A nanobody against an acyl carrier protein

The surface this nanobody covers, on an acyl carrier protein from Actinomycetes, is a largely hydrophobic helical face with neighbouring loops and acidic residues at its edges. Every structure and outcome here is a computer's prediction, with nothing measured at the bench.

The target sequence is MSEEQWSAAFREILIRHLPMAEAMVEPDAALAGLGLDSLGTVNLVLELEDSLGVSIPDELLVRETFLSAATLWTAVSGLLMEPGHT

The starting nanobody is QVQLQESGGGLVQAGGSLRLSCAASGGTSGIWIFAWFRQAPGKAREFAAGINEPLGLTDYEDSVKGRFTISRDNAKNTMYLQMNSLKPEDTAVYYCAALDFSVLRAHGTGVEFFYWGKGTQVTVSS

Computed backbone of the complex, before any changes:
Amino acid sequence: MSEEQWSAAFREILIRHLPMAEAMVEPDAALAGLGLDSLGTVNLVLELEDSLGVSIPDELLVRETFLSAATLWTAVSGLLMEPGHT
Amino acid sequence: QVQLQESGGGLVQAGGSLRLSCAASGGTSGIWIFAWFRQAPGKAREFAAGINEPLGLTDYEDSVKGRFTISRDNAKNTMYLQMNSLKPEDTAVYYCAALDFSVLRAHGTGVEFFYWGKGTQVTVSS
Repeated sequence: MSEEQWSAAFREILIRHLPMAEAMVEPDAALAGLGLDSLGTVNLVLELEDSLGVSIPDELLVRETFLSAATLWTAVSGLLMEPGHT
Repeated sequence: QVQLQESGGGLVQAGGSLRLSCAASGGTSGIWIFAWFRQAPGKAREFAAGINEPLGLTDYEDSVKGRFTISRDNAKNTMYLQMNSLKPEDTAVYYCAALDFSVLRAHGTGVEFFYWGKGTQVTVSS
């Protein structure tokens, strides 16, 4: 399976936290514009870490990471490819 | 460990403005979110405005959007809520709150991670 398959789990999680999102989230769409709010980011990070078995370092928990689905996926997928991820 | 102290509440005529302040002290390094909640008489406490410090996100409840502005002065470790165009419906006790995400990530909900101030009354007369 391509990168698309492991991104399906990520997309499913992301959509649950975007009340303004349709069935599909465009990679470049601003997450704040899709309804991601302050508390929503807390819940999103918790679910990503639990479901995907990653621990997102504080250095990646910055504004730039949460701009779009693509930027967030770049951070998460980098962790999934690292040795020692759980 | 985090202590929050609100100020700036009071009585104001409809159409007026108030600025609330929330000074934070103690171990604030793990705080991701500072927020204002409000509780009108006979109603549940509800989210009004929030700021996610590391992510630079701000968000507002629909009924206050465009009228309220949350901001932070990093040098003073103080959060503000500028409230303009106040309406009688804005009458409530306003609570400052903080979420320590480092505690939440490390210990889950079994350890206190959400801190509250004591509240400040805002009364808007018609």

Numbering is sequential along each chain, without an antibody scheme. Mutations are always in the binder, and the residues they touch belong to the target. Each design is built on, and compared with, the best design so far.

True or false: isoleucine 51 to tryptophan, asparagine 52 to threonine, leucine 55 to isoleucine and leucine 104 to lysine together strengthen predicted binding? Ile51 grazes Ser38, Asn52 hydrogen-bonds to Thr41, Leu55 rests against Thr41, Val62, Arg63 and Phe66, and Leu104 meets Leu46. False; predicted binding weakens. No reliable pose emerges, so reasons are guesses, but lysine's charge may suit Leu46 poorly.

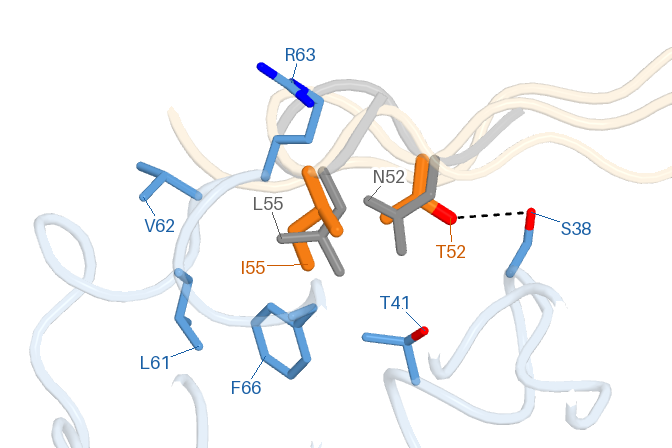
Leucine 55 to isoleucine and asparagine 52 to threonine near Ser38, Thr41 and Phe66, with old side chains gray, new ones orange and target residues blue. Dashes in these pictures mark polar contacts in a single prediction; a bond that most other predictions lack is treated as absent in the text.

We need something at least as good as the starting design. Do asparagine 52 to tyrosine, leucine 55 to lysine and aspartate 59 to histidine clear that bar? All lie in CDR2, where Asn52 and Leu55 touch Thr41 and Asp59 hydrogen-bonds to Ser38. No, the prediction falls short. The placement is uncertain; a charge beside the target's Val62 and Phe66 may be costly.

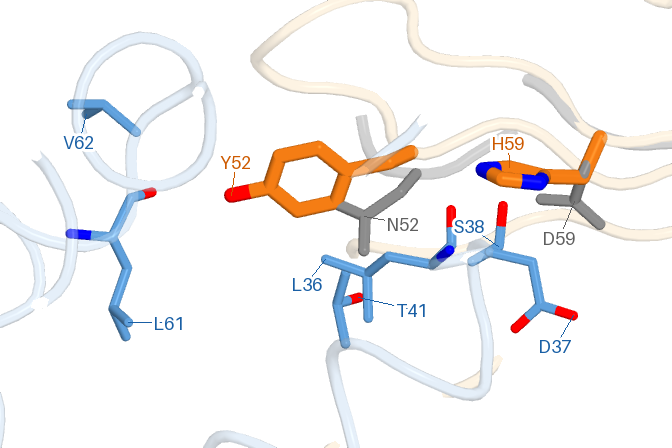
Aspartate 59 to histidine and asparagine 52 to tyrosine, overlaid on the earlier pose near Asp37, Ser38 and Thr41.

Should we expect leucine 55 to methionine, aspartate 59 to proline and phenylalanine 101 to tyrosine to keep, gain or lose binding? Leu55 and Asp59 meet Phe66 and Ser38 respectively, while Phe101, in CDR3, covers Val42, Val45 and Leu46. They are predicted to lose binding, without a trustworthy pose. Proline may strain the backbone, and tyrosine brings a hydroxyl to a greasy patch.

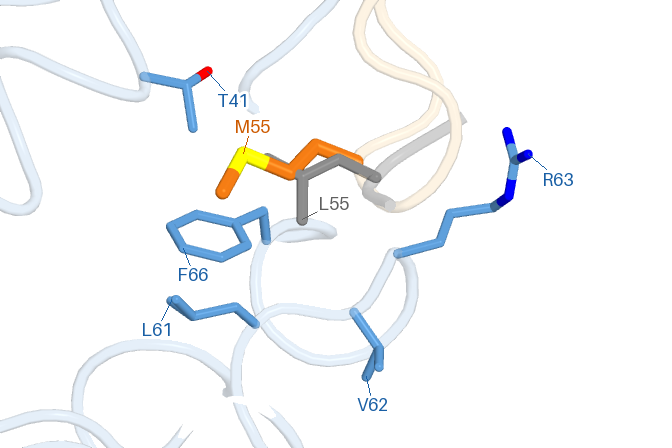
Leucine 55 to methionine near Thr41, Val62 and Phe66.

How do isoleucine 33 to valine, leucine 55 to phenylalanine, leucine 57 to lysine and leucine 104 to glycine change affinity? Ile33, in CDR1, contacts Ser38, Leu39 and Val42; Leu55 meets Phe66, Leu57 brushes Ala32, Ser38 and Thr41, and Leu104 covers Leu46. They probably lower it, by prediction. The new contacts are unreliable, but glycine has no side chain to shield the target's Leu46.

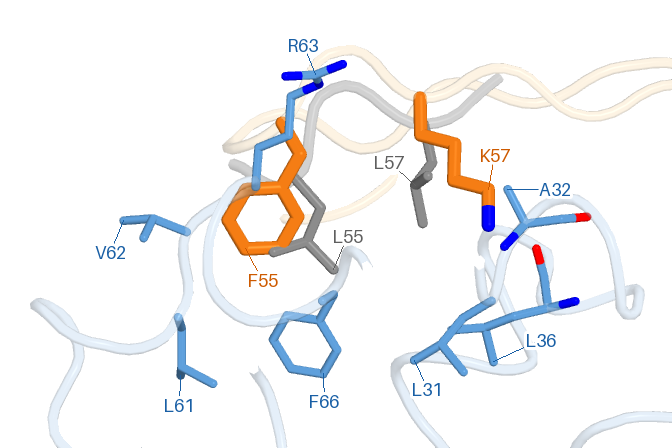
Leucine 55 to phenylalanine and leucine 57 to lysine, overlaid on the earlier pose near Ala32, Val62 and Phe66.

Do isoleucine 33 to phenylalanine, isoleucine 51 to alanine, aspartate 59 to alanine and leucine 99 to valine improve binding? Ile33 and Leu99 share Val42, while Ile51 and Asp59 border Ser38. No, the prediction is a regression, with no dependable pose. Enlarging one side chain and shortening another may spoil the fit around the target's Val42.

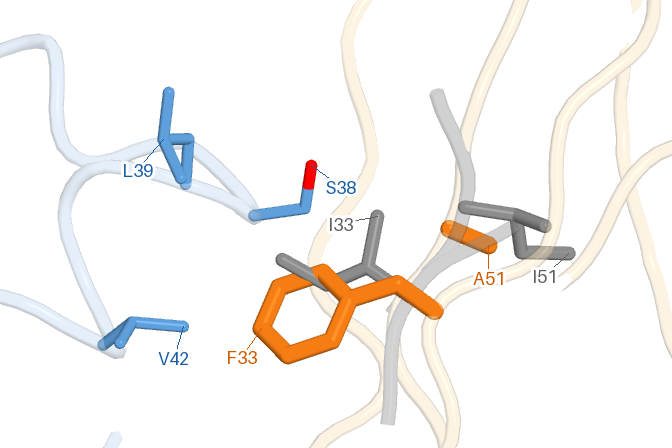
Isoleucine 33 to phenylalanine and isoleucine 51 to alanine near Ser38, Leu39 and Val42.

How is the interaction altered by isoleucine 33 to valine, glycine 50 to lysine, leucine 55 to phenylalanine and leucine 104 to phenylalanine? Ile33 touches Leu39, Gly50 skims Ser38, and the leucines meet Phe66 and Leu46 respectively. The modelled interaction is diminished and the pose unresolved. Three positions grow, so crowding is plausible.

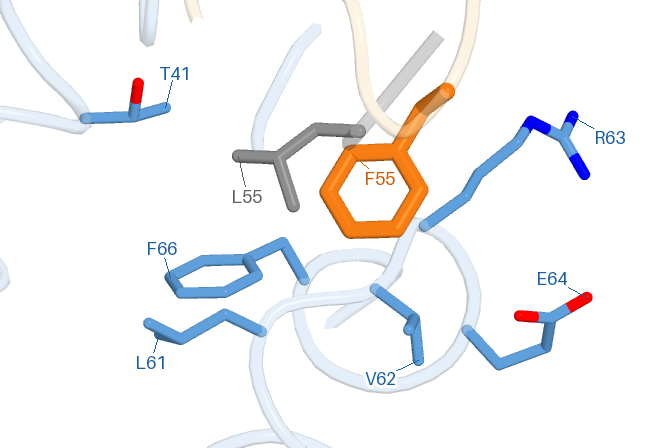
Leucine 55 to phenylalanine, overlaid on the earlier pose near Val62, Arg63 and Phe66.

True or false: isoleucine 51 to leucine, leucine 55 to aspartate, aspartate 59 to glutamate and arginine 105 to valine strengthen predicted binding? The first three border Ser38 or Phe66, while Arg105 forms salt bridges with Glu49 and Asp58 and hydrogen-bonds to the Ile56 backbone. False; predicted binding weakens, and no pose is convincing. Valine cannot supply arginine's bonds, and an added acid may be unwelcome on this acidic target.

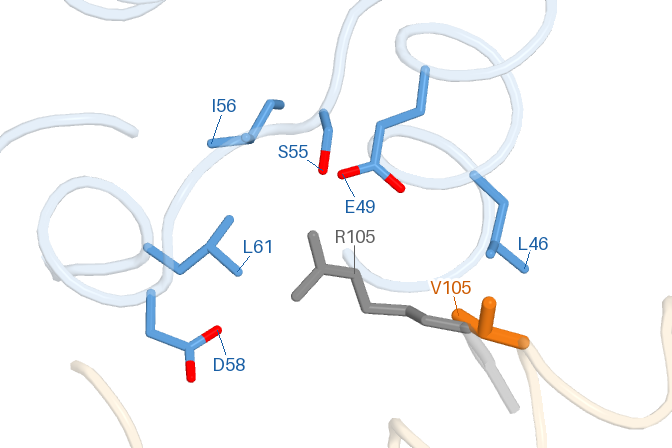
Arginine 105 to valine, overlaid on the earlier pose near Glu49, Ile56 and Asp58.

Can glycine 50 to tyrosine, asparagine 52 to leucine, aspartate 59 to asparagine and arginine 105 to lysine at least match the best design so far? The first three touch Ser38, Gly50 only lightly, and Arg105 pairs with Glu49 and Asp58. No, they fall short in the prediction, with uncertain placement. Lysine keeps the charge but may not bridge several partners as arginine's broad tip does.

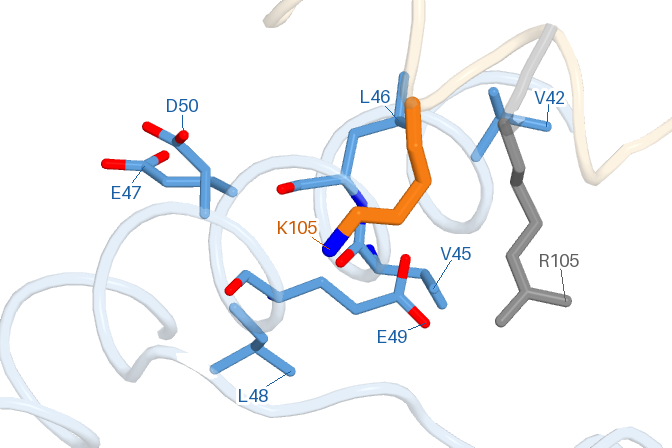
Arginine 105 to lysine, overlaid on the earlier pose near Leu46 and Glu49.

Would you expect glycine 50 to leucine, asparagine 52 to glutamine, phenylalanine 101 to asparagine and leucine 104 to tyrosine to keep, gain or lose binding? Gly50 and Asn52 adjoin Ser38, and Phe101 and Leu104 share Leu46. A loss is predicted, again without a credible pose. Polar asparagine is probably poor cover for the target's hydrophobic helix.

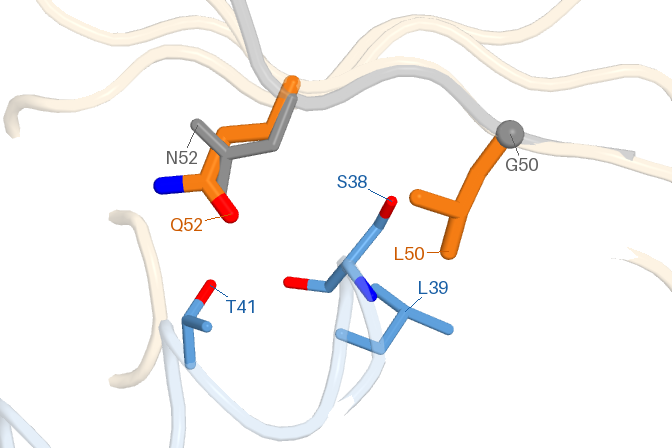
Asparagine 52 to glutamine and glycine 50 to leucine, overlaid on the earlier pose near Ser38, Leu39 and Thr41.

What happens to affinity with glycine 50 to tyrosine, proline 54 to glutamine, aspartate 59 to histidine and arginine 105 to lysine? Gly50 and Asp59 border Ser38, Pro54 grazes Leu61, Val62 and Arg63, and Arg105 reaches Glu49 and Asp58. Predicted affinity probably drops, and the pose stays doubtful. Every design replacing Gly50 has lost ground, suggesting little room there, though other mutations always come along.

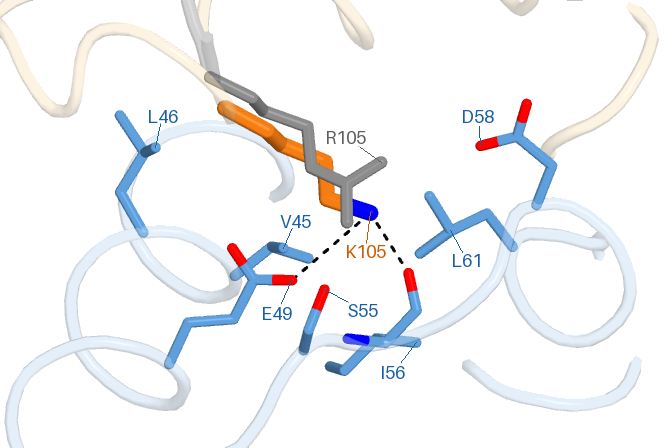
Arginine 105 to lysine near Glu49, Ile56 and Asp58.

Are isoleucine 33 to valine and glutamate 53 to tryptophan an improvement? Ile33 lies against Ser38, Leu39 and Val42, while Glu53 has no consistent partner. Yes, a predicted improvement, and both are carried forward. Val33 touches those residues only lightly, and Trp53 still has no partner. Elsewhere, the binder's Trp32 gains a hydrogen bond to Thr41, its Phe47 meets Leu39 and its Leu57 meets Asp37, while its Asp59 loses the hydrogen bonds to Ser38. The binder may settle differently or benefit from shedding a negative charge; neither mutation can be credited alone.

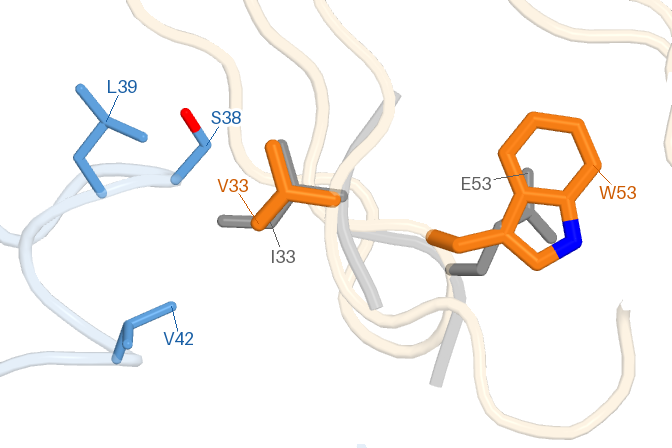
Isoleucine 33 to valine and glutamate 53 to tryptophan, with the target's Ser38, Leu39 and Val42.

What do tryptophan 32 to phenylalanine, leucine 55 to valine and phenylalanine 101 to leucine do to the interaction? Trp32 hydrogen-bonds to Thr41 and touches Val42 and Leu61, Leu55 spans Thr41, Val62, Arg63 and Phe66, and Phe101 covers Val42, Val45, Leu46 and Leu61. The modelled interaction is enhanced, and all three stay. Phe32 keeps tryptophan's neighbours without the hydrogen bond, Val55 retains Val62 and Phe66, and Leu101 only skims Val45, Leu46 and Leu61. The binder's Asn52 also loses its bond to Thr41. These thinner contacts do not explain the gain, though smaller hydrophobic groups may fit with less strain.

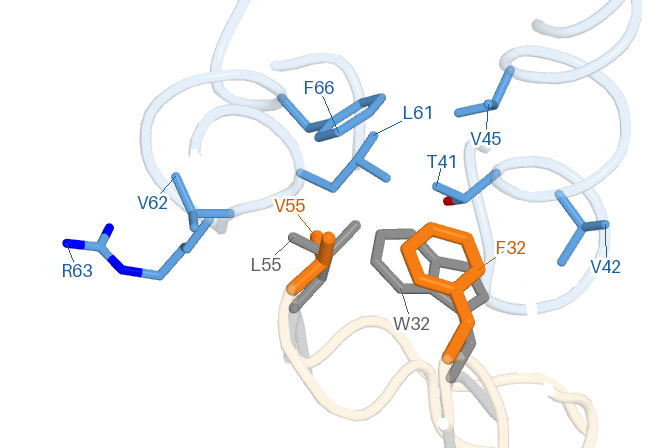
Leucine 55 to valine and tryptophan 32 to phenylalanine near Thr41, Val42, Val62 and Phe66.

True or false: phenylalanine 34 to methionine, proline 54 to lysine, serine 102 to asparagine and alanine 106 to arginine strengthen predicted binding? Only Pro54 has regular contacts, light ones with Leu61, Val62 and Arg63. True, predicted binding improves, and this becomes the best design so far. Lys54 forms a salt bridge with the target's Asp58, while the others still lack lasting partners. That bridge is the likeliest explanation, although it is not tested alone and Arg106 also adds positive charge.

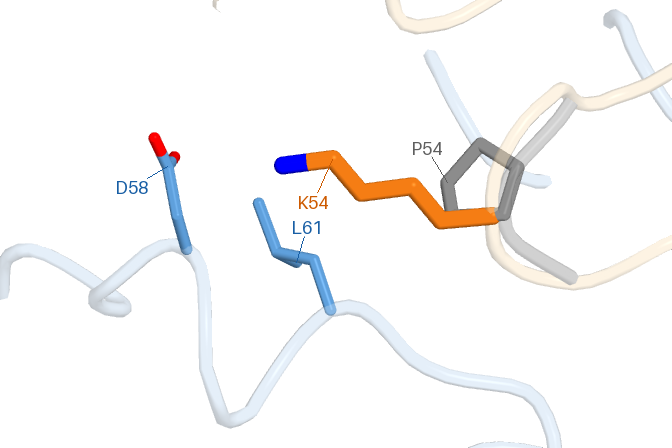
Proline 54 to lysine near Asp58 and Leu61.

Does a design with isoleucine 51 to leucine, lysine 54 to aspartate and arginine 105 to asparagine reach this new bar? Ile51 brushes Ser38, Lys54 pairs with Asp58, and Arg105 holds Glu49 and the Ile56 backbone. No, it is predicted to fall far short, with no reliable pose. Both salt-bridging side chains are gone, and aspartate may repel the target's Asp58.

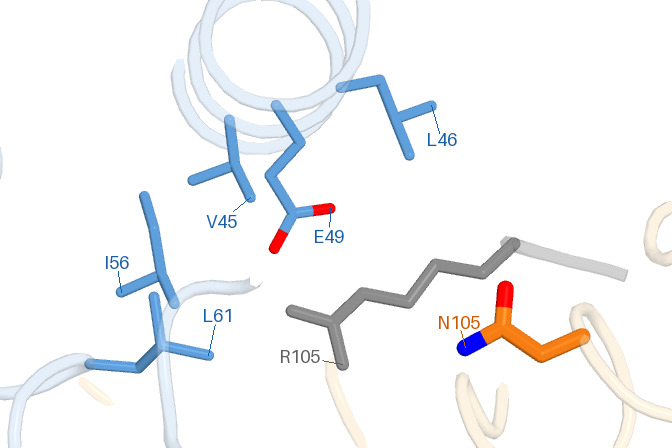
Arginine 105 to asparagine, overlaid on the earlier pose near Glu49 and Ile56.

Are isoleucine 51 to tyrosine, glycine 56 to glutamate, leucine 57 to arginine and arginine 105 to tyrosine expected to keep, gain or lose binding? Ile51 skims Ser38, Gly56 has no regular partner, Leu57 touches Leu36 and Asp37, and Arg105 pairs with Glu49. A large loss is predicted, and the binder's position is unclear. Giving up both the Glu49 bridge and hydrophobic cover for Leu36 could account for it.

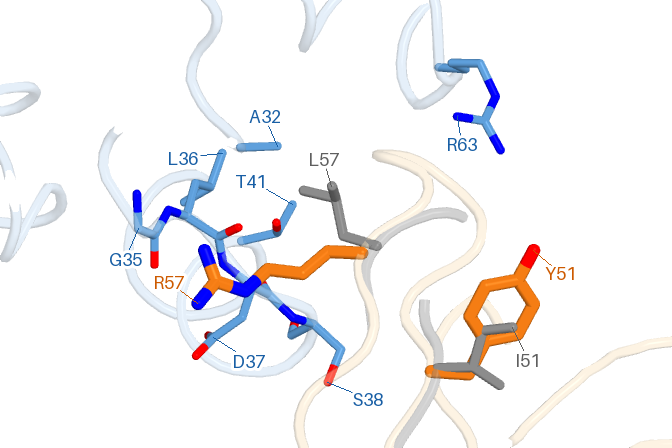
Leucine 57 to arginine and isoleucine 51 to tyrosine, overlaid on the earlier pose near Leu36, Asp37 and Ser38.

How does affinity respond to serine 29 to aspartate, phenylalanine 32 to leucine, glycine 56 to lysine and aspartate 59 to serine? Ser29 grazes Asp58, Phe32 contacts Thr41, Val42 and Leu61, Gly56 is free, and Asp59 hydrogen-bonds to the Leu39 backbone beside the like-charged Asp37. Predicted affinity falls sharply. Ser59 adds hydrogen bonds to Asp37 and Ser38, but Leu32 keeps only Val42, the binder's Val33 loosens from Ser38, and Asp29 and Lys56 find no steady partner. Lost packing, or an acid near the target's Asp58, may outweigh the new bonds.

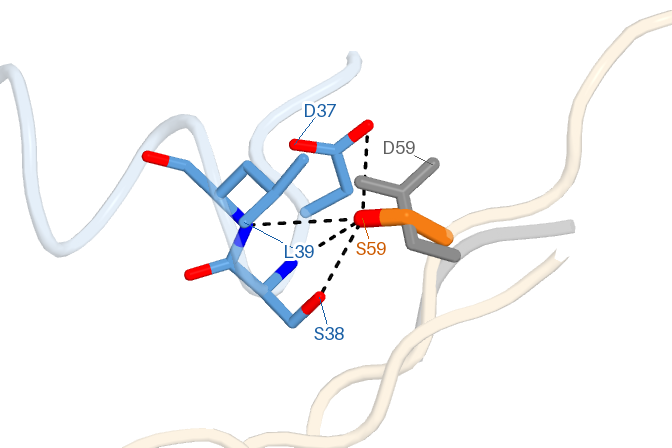
Aspartate 59 to serine near Asp37, Ser38 and Leu39.

Do lysine 54 to arginine, glycine 56 to tryptophan and aspartate 59 to asparagine make a better binder? Lys54 pairs with Asp58, Gly56 has no partner, and Asp59 sits by Asp37, bonded to the Leu39 backbone. No; predicted binding is about the same, so they are not adopted. Arg54 trades the salt bridge for hydrogen bonds to the Asp58 and Leu61 backbones, and Trp56 reaches Arg63. Asn59 removes the charge clash but loses the Leu39 bond, and the binder's Val55 slips from Val62. Gains and losses plausibly cancel.

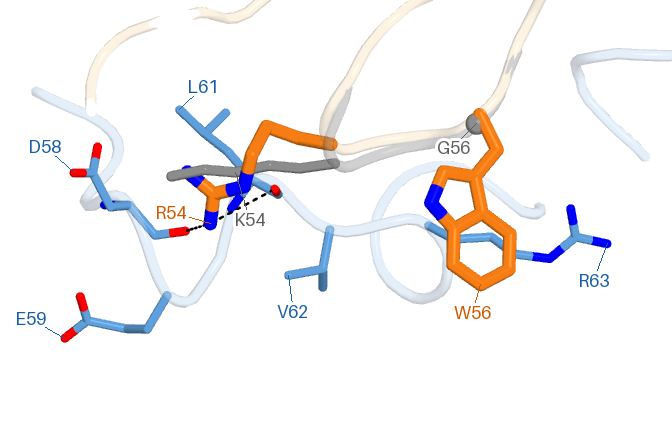
Lysine 54 to arginine and glycine 56 to tryptophan near Asp58, Leu61 and Arg63.

How do lysine 54 to arginine, leucine 57 to glycine and valine 111 to isoleucine alter the interaction? Lys54 pairs with Asp58, Leu57 lies against Leu36 and Asp37, and Val111 touches Val42. The modelled interaction is diminished. Arg54 again bonds to backbone, Gly57 merely brushes Ser38, and Ile111 adds Asn43. The binder's Val33 and Val55 gain Leu39 and Thr41 respectively. Since Arg54 also appears in a design that holds level, losing leucine's packing is a reasonable suspect.

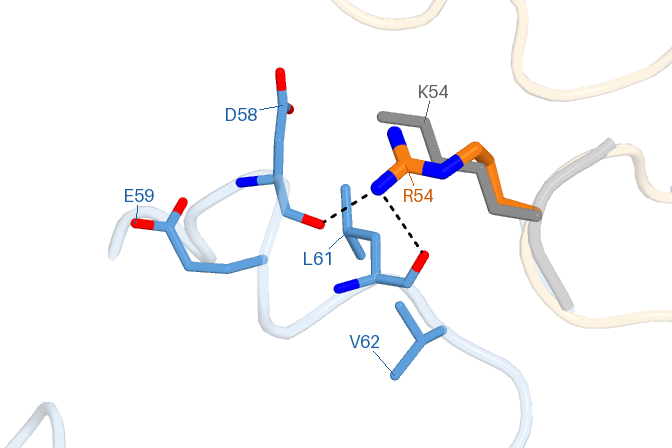
Lysine 54 to arginine near Asp58 and Leu61.

The best design overall therefore carries Phe32, Val33, Met34, Trp53, Lys54, Val55, Leu101, Asn102 and Arg106. It is predicted to bind far better than the start, with moderate confidence in its interface.

Its sequence is QVQLQESGGGLVQAGGSLRLSCAASGGTSGIFVMAWFRQAPGKAREFAAGINWKVGLTDYEDSVKGRFTISRDNAKNTMYLQMNSLKPEDTAVYYCAALDLNVLRRHGTGVEFFYWGKGTQVTVSS

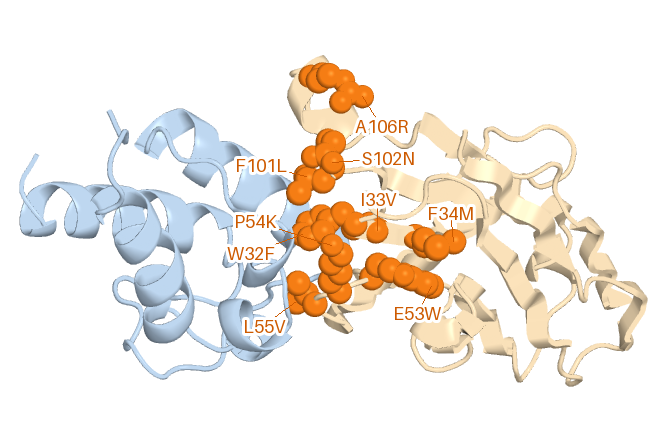
The final complex, with the target pale blue, the binder pale orange and side chains that differ from the start as orange spheres.

What does this target want? The predictions favor hydrophobic cover for its helical face: the binder's Phe32, Leu99 and Val111 around Val42, Phe47 and Phe113 on Leu39, and Leu104 on Leu46. At the edges they favor compact Val55 against Val62 and Phe66, and Leu57 against Leu36. They also favor positive side chains reaching the target's acids, Lys54 to Asp58 and Arg105 to Glu49.

With the caution that mutations always come in groups, the predictions argue against replacing the binder's Arg105, enlarging its Gly50, swapping its Leu57 or Leu104 for glycine or a charged residue, or placing acids near the target's Asp58. They favor a good hydrophobic fit with well-placed charges over extra bulk or hydrogen bonds alone.